# Designing a minibinder against an isochorismatase family protein

The target is an isochorismatase family protein from Hyphomicrobiales.

Target sequence: MSLPTKLVVVMAFDLADNGELAPAFDAVQFDSEERALRSARDLSRKHHGVIAWSRDAEPNIGEYGPPTTIFQSGEIPDME

Starting binder: SKERARQLFAEQEMKVRFKLNSEAILKDASIQISSDAFEKFLNLPKEEKIEIVRKYFPKQAERFIKIIEAQ

Here is the predicted structure of the unmutated complex.
Amino acid sequence: MSLPTKLVVVMAFDLADNGELAPAFDAVQFDSEERALRSARDLSRKHHGVIAWSRDAEPNIGEYGPPTTIFQSGEIPDME
Amino acid sequence: SKERARQLFAEQEMKVRFKLNSEAILKDASIQISSDAFEKFLNLPKEEKIEIVRKYFPKQAERFIKIIEAQ
Repeated sequence: MSLPTKLVVVMAFDLADNGELAPAFDAVQFDSEERALRSARDLSRKHHGVIAWSRDAEPNIGEYGPPTTIFQSGEIPDME
Repeated sequence: SKERARQLFAEQEMKVRFKLNSEAILKDASIQISSDAFEKFLNLPKEEKIEIVRKYFPKQAERFIKIIEAQ
């Protein structure tokens, strides 16, 4: 099966003028945790908060497992 | 606030999940569409997405509508 068995994502956040977190860009999916980690490390030098996370995924039935943090830096929103 | 921060994370995750779930449905059905058409579909309002899937993907419409309404 060529569908992914994990959903791997990097998110970055900056502080808006009102002091609240705002997404720096639309969340980006990666095909490996290693690539997501590398990207998140690079982004952490440019953004207020960065997180890379993964979940086990069964996209055919829309089921996802609990999150696993791959990398976290700075201030980020709660995952739940 | 904590509530707004949680909503921001959830909104971003829902976008990524919907894209992945949609890709899974299309791949399972061996349907190929262009990247441009797929991006247009992803950005449609919920009700327009439902109209499109019922008209053009009738065999997959029930599956698609489930994930569309979960957004």

Every structure and every effect on binding described here is computed, not measured.

## 1. Arg6 to Trp

Q: What happens when we change the binder's Arg6 to Trp, in helix 1?

A: The variant is predicted to bind worse. Arg6 lies against target Glu80 and hydrogen-bonds to its backbone, whereas the Trp variant cannot be placed reliably. A flexible, positive side chain probably suits this acidic end of the target better.

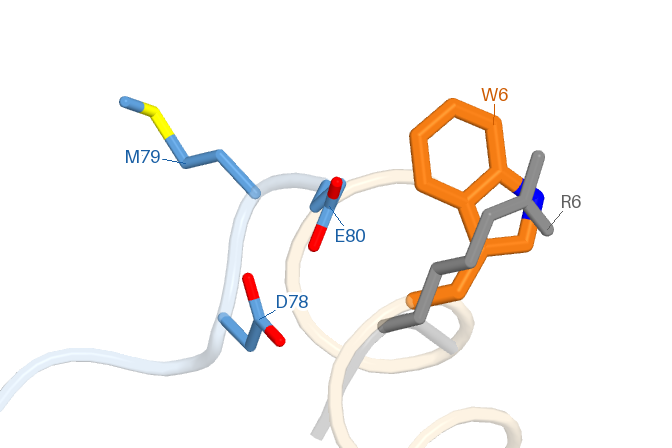
Arg6 to Trp near target Asp78, Met79 and Glu80, with the old side chain gray, the new one orange and target residues blue. These views use one predicted model apiece and draw its polar contacts as dashes; the discussion ignores those that don't recur across predictions.

## 2. Leu20 to Phe

Q: Farther along helix 1, what does Leu20 to Phe do?

A: The modelled interaction gets much stronger, and this variant becomes the baseline. Leu touches target Pro4, Leu7, Pro59 and Tyr64. Phe gives up Pro4, keeps the others and reaches Lys6 and Gln29, suggesting that a broad ring fills this largely nonpolar site more completely.

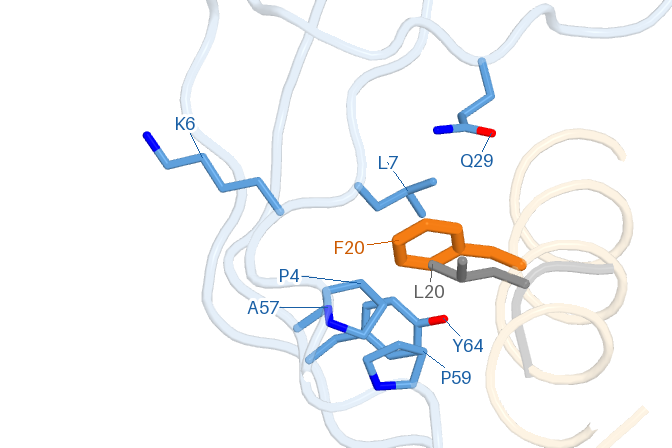
Leu20 to Phe among target Pro4, Lys6, Leu7, Gln29, Pro59 and Tyr64.

## 3. Ala24 to Glu

Q: One helical turn on, how does Ala24 to Glu fare?

A: Predicted binding is far worse. Ala24 rests against target Pro59 and Asn60, and with Glu no dependable arrangement emerges. There may be too little room for a long, charged side chain.

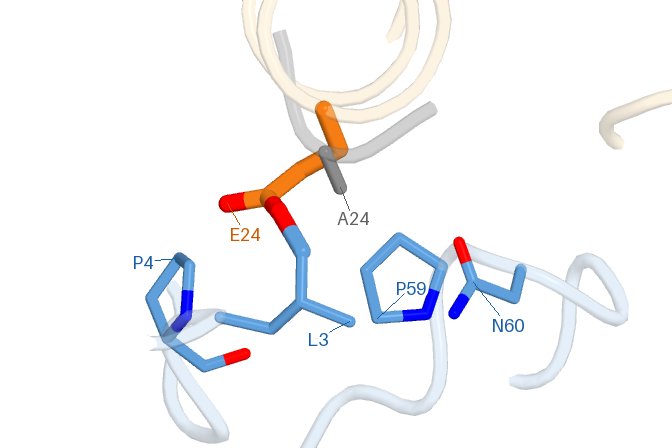
Ala24 to Glu beside target Pro59 and Asn60.

## 4. Phe9 to Leu

Q: What follows from Phe9 to Leu, early in helix 1?

A: The modelled interaction hardly changes, and Phe stays. Leu loses target Trp53 but still meets Met11, Phe13, Pro77 and Met79. Hydrophobic coverage seems to matter more here than the ring itself.

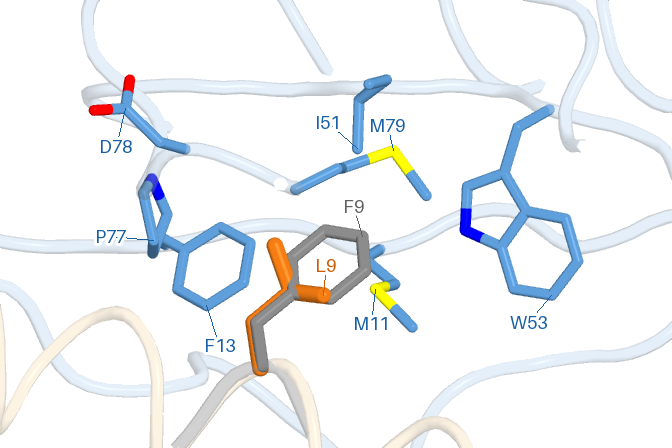
Phe9 to Leu with target Met11, Phe13, Trp53, Pro77 and Met79.

## 5. Phe20 to Ile

Q: What about Phe20 to Ile, another exchange of a ring for a branched chain?

A: This variant is predicted to bind much worse. Ile retains target Leu7, Gln29 and Pro59 but misses Lys6 and Tyr64. Hydrophobicity alone is apparently insufficient without the ring's reach.

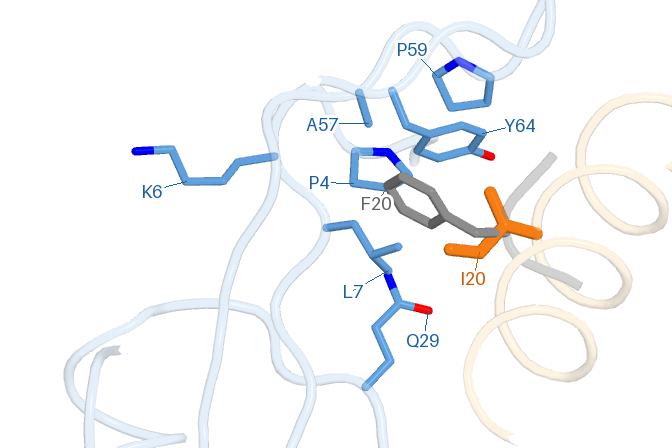
Phe20 to Ile among target Lys6, Leu7, Gln29, Pro59 and Tyr64.

## 6. Ile25 to Ala

Q: What is the effect of trimming Ile25 to Ala, late in helix 1?

A: The modelled interaction gets much weaker. Ile25 leans on target Asn60, and the Ala variant has no trustworthy placement. That modest contact does not readily explain so large a loss.

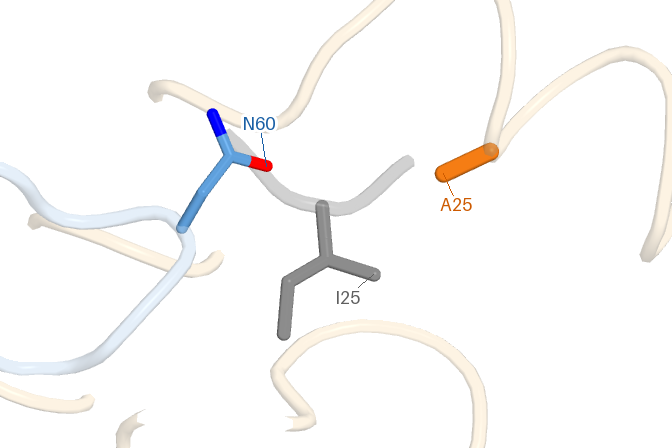
Ile25 to Ala near target Asn60, with the variant laid onto the earlier design's pose.

## 7. Arg63 to Tyr

Q: Over in helix 4, what does Arg63 to Tyr do?

A: It makes predicted binding far worse. Arg63 hydrogen-bonds to target Asn60, while Tyr finds no lasting partner, perhaps because its rigid ring cannot follow the same path. A new salt bridge from binder Lys59 to target Glu63 does not make up the difference.

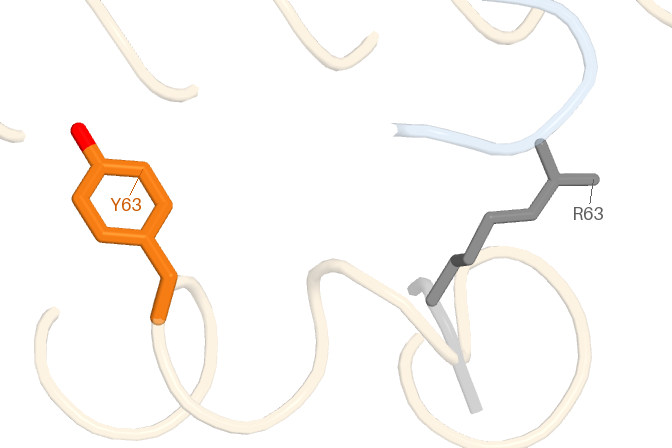
Arg63 to Tyr, with the old binder laid onto the new pose and no target residue close enough to draw.

## 8. Ile25 to His

Q: How does Ile25 to His, which introduces a polar ring, compare with the baseline?

A: It is predicted to bind much worse. Where Ile sits against target Asn60, His leaves the binder's position uncertain. Taken with the Ala variant, this suggests a need for nonpolar bulk.

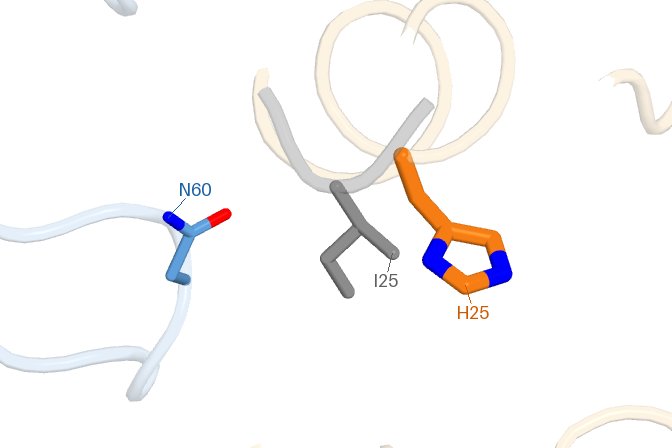
Ile25 to His beside target Asn60.

## 9. Glu13 to Phe

Q: In the middle of helix 1, what comes of Glu13 to Phe?

A: The modelled interaction weakens sharply. Glu13 lies against target Trp53 and forms a salt bridge with target Arg55. The variant yields no reliable complex, plausibly because Phe cannot pair with that positive charge.

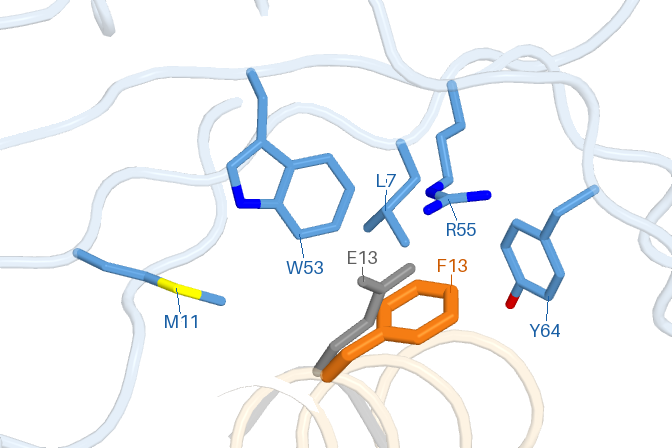
Glu13 to Phe near target Trp53 and Arg55.

## 10. Phe20 to Val

Q: Where does Phe20 to Val leave the design?

A: Predicted binding is worse. Val touches target Pro4 and Pro59, giving up Lys6, Leu7, Gln29 and Tyr64, so it probably underfills the site. The contacts do not explain why it costs less than Ile.

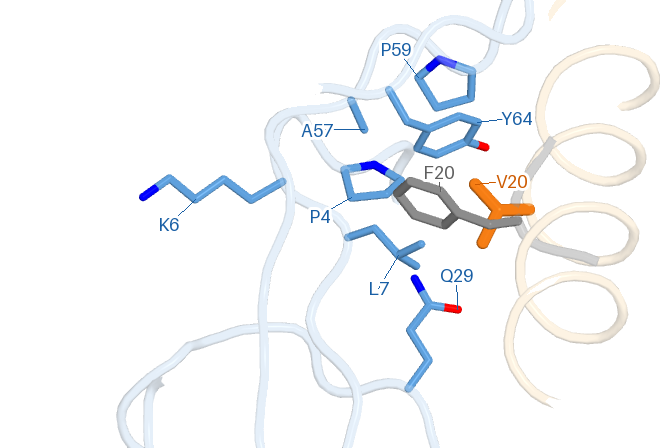
Phe20 to Val among target Pro4, Leu7, Gln29, Pro59 and Tyr64.

## 11. Gln12 to Met

Q: What if we replace an amide with a thioether in helix 1, changing Gln12 to Met?

A: The variant is predicted to bind about as well, and Gln stays. Met keeps target Pro23, loses the hydrogen bond to the target's Ala27 backbone, and adds target Met11 and Phe13. The nonpolar gains may offset the polar loss.

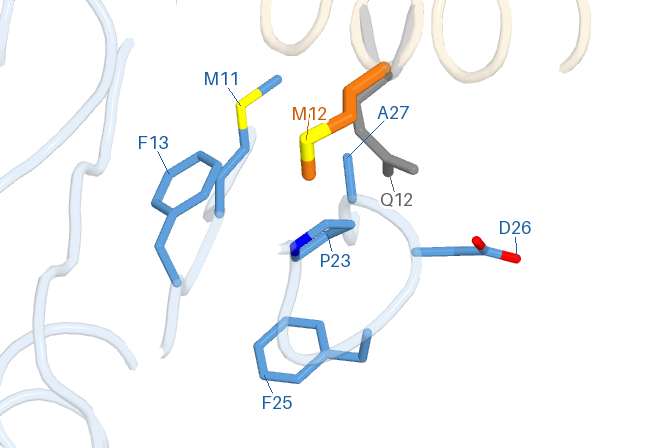
Gln12 to Met with target Met11, Phe13, Pro23 and Ala27.

## 12. Asp28 to Tyr

Q: Toward the end of helix 1, how does Asp28 to Tyr fare?

A: The modelled interaction becomes far weaker. Asp28 touches target Asn60, but with Tyr the binder's placement is unresolved. A short polar group may fit beside this loop more easily than a large ring.

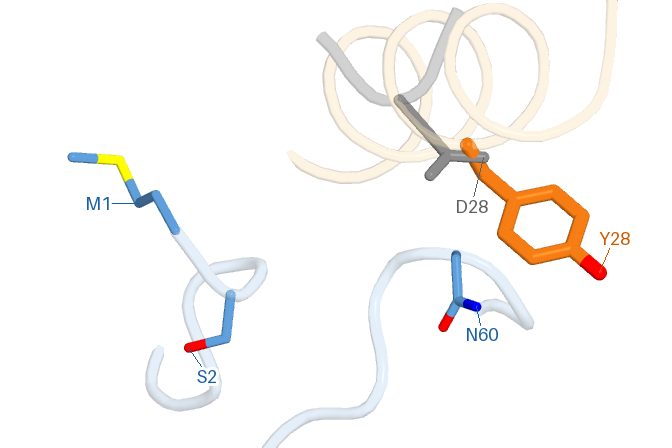
Asp28 to Tyr near target Met1, Ser2 and Asn60.

## 13. Asn21 to Ser

Q: Next to binder Phe20, what does Asn21 to Ser do?

A: The variant is predicted to bind better and becomes the baseline. Like Asn, Ser touches target Pro59 and hydrogen-bonds to target Tyr64, but it also bonds to the Pro59 backbone. New hydrogen bonds join binder Asp28 to target Asn60 and binder Lys66 to the target's Ile61 backbone. The smaller side chain may let the binder settle against this loop.

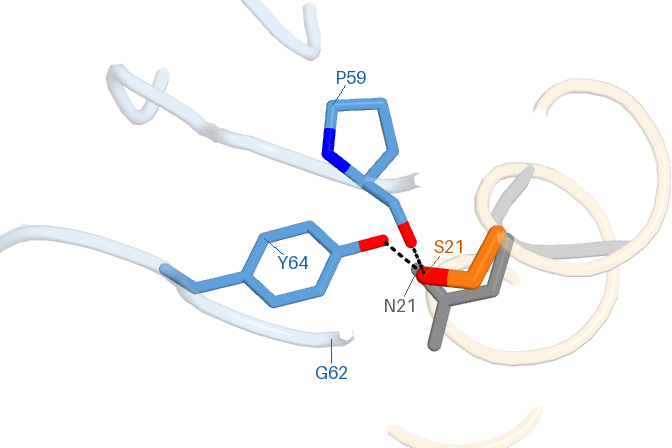
Asn21 to Ser with target Pro59, Gly62 and Tyr64.

## 14. Ala5 to Gln

Q: Near the start of helix 1, what results from Ala5 to Gln?

A: Predicted binding is essentially unchanged, so Ala stays. Gln keeps the contact with target Pro77 and adds a hydrogen bond to the target's Asp78 backbone. That bond may only repay the cost of shedding water and immobilizing a flexible side chain.

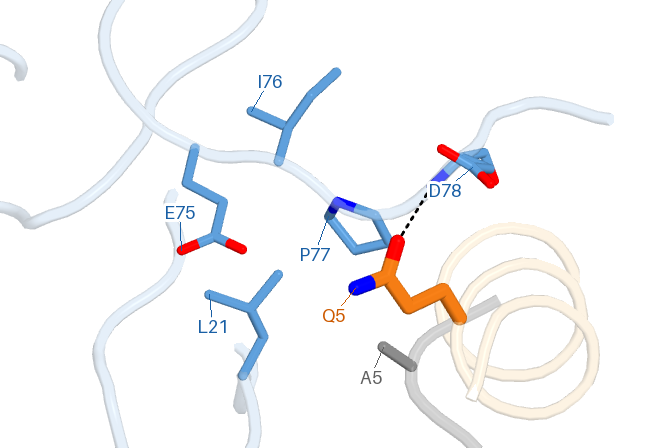
Ala5 to Gln near target Leu21, Pro77 and Asp78.

## 15. Phe20 to Ser

Q: How does the baseline respond to the substitution of Phe20 to Ser?

A: The modelled interaction gets much weaker. Phe now spans target Thr5, Lys6, Leu7, Gln29, Pro59 and Tyr64, while Ser merely grazes Leu7, Gln29, Pro59 and Tyr64, presumably leaving the site mostly empty. Binder Lys66 also loses its links to target Ile61 and Glu63.

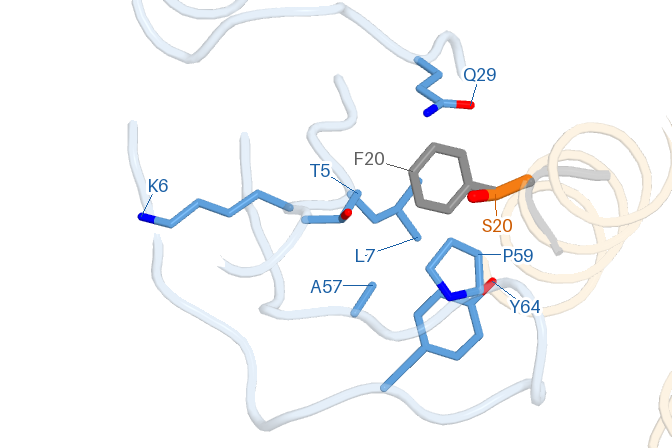
Phe20 to Ser among target Thr5, Lys6, Leu7, Gln29, Pro59 and Tyr64.

## 16. Ala24 to Leu

Q: What does Ala24 to Leu do, adding size without charge?

A: It is predicted to bind far worse. Leu keeps target Pro59 but loses Asn60, and binder Asp28 and Lys66 lose their hydrogen bonds to that loop. Since Glu also does badly here, size is the likely problem.

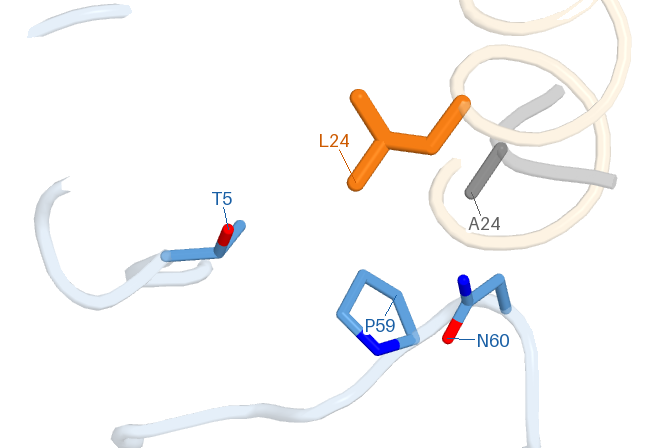
Ala24 to Leu near target Thr5, Pro59 and Asn60.

## The resulting design

The best design carries two substitutions, Leu20 to Phe and Asn21 to Ser, and is predicted to bind far better than the start, with a confidently modelled interface.

Final binder: SKERARQLFAEQEMKVRFKFSSEAILKDASIQISSDAFEKFLNLPKEEKIEIVRKYFPKQAERFIKIIEAQ

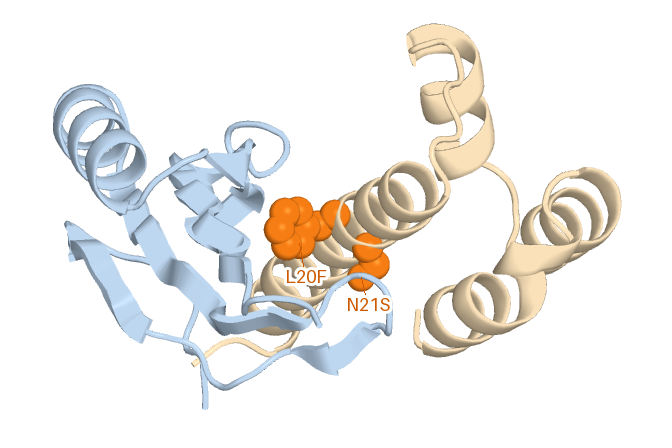
The whole final complex, with the target pale blue, the binder pale orange and the substituted Phe20 and Ser21 side chains as orange spheres.

## What this target wants

The predictions favor a binder whose helix 1 carries most of the interface, with a large aromatic side chain at position 20 against target Leu7, Pro59 and Tyr64. Phe outperforms Leu, Ile, Val and Ser there. The hydrophobic patch around target Met11 and Met79 is more tolerant, accepting Phe or Leu at binder position 9.

Along the target's Pro59 to Ile61 loop, they favor a close fit from the binder: a small hydrogen-bonding Ser21, a compact Ala24, a nonpolar Ile25 and a short, polar Asp28. Bulkier residues at 24 or 28, and Ala or His at 25, are best avoided.

They also favor keeping binder Glu13 opposite target Arg55, and binder Arg6 by target Glu80. In helix 4, Lys66 pairs with target Glu63, and Arg is preferred to Tyr at 63, although Arg63 is not among the final contacts. Aromatic replacements at binder positions 6, 13 and 63 all weaken predicted binding, while Gln at 5 and Met at 12 make new contacts with no clear gain.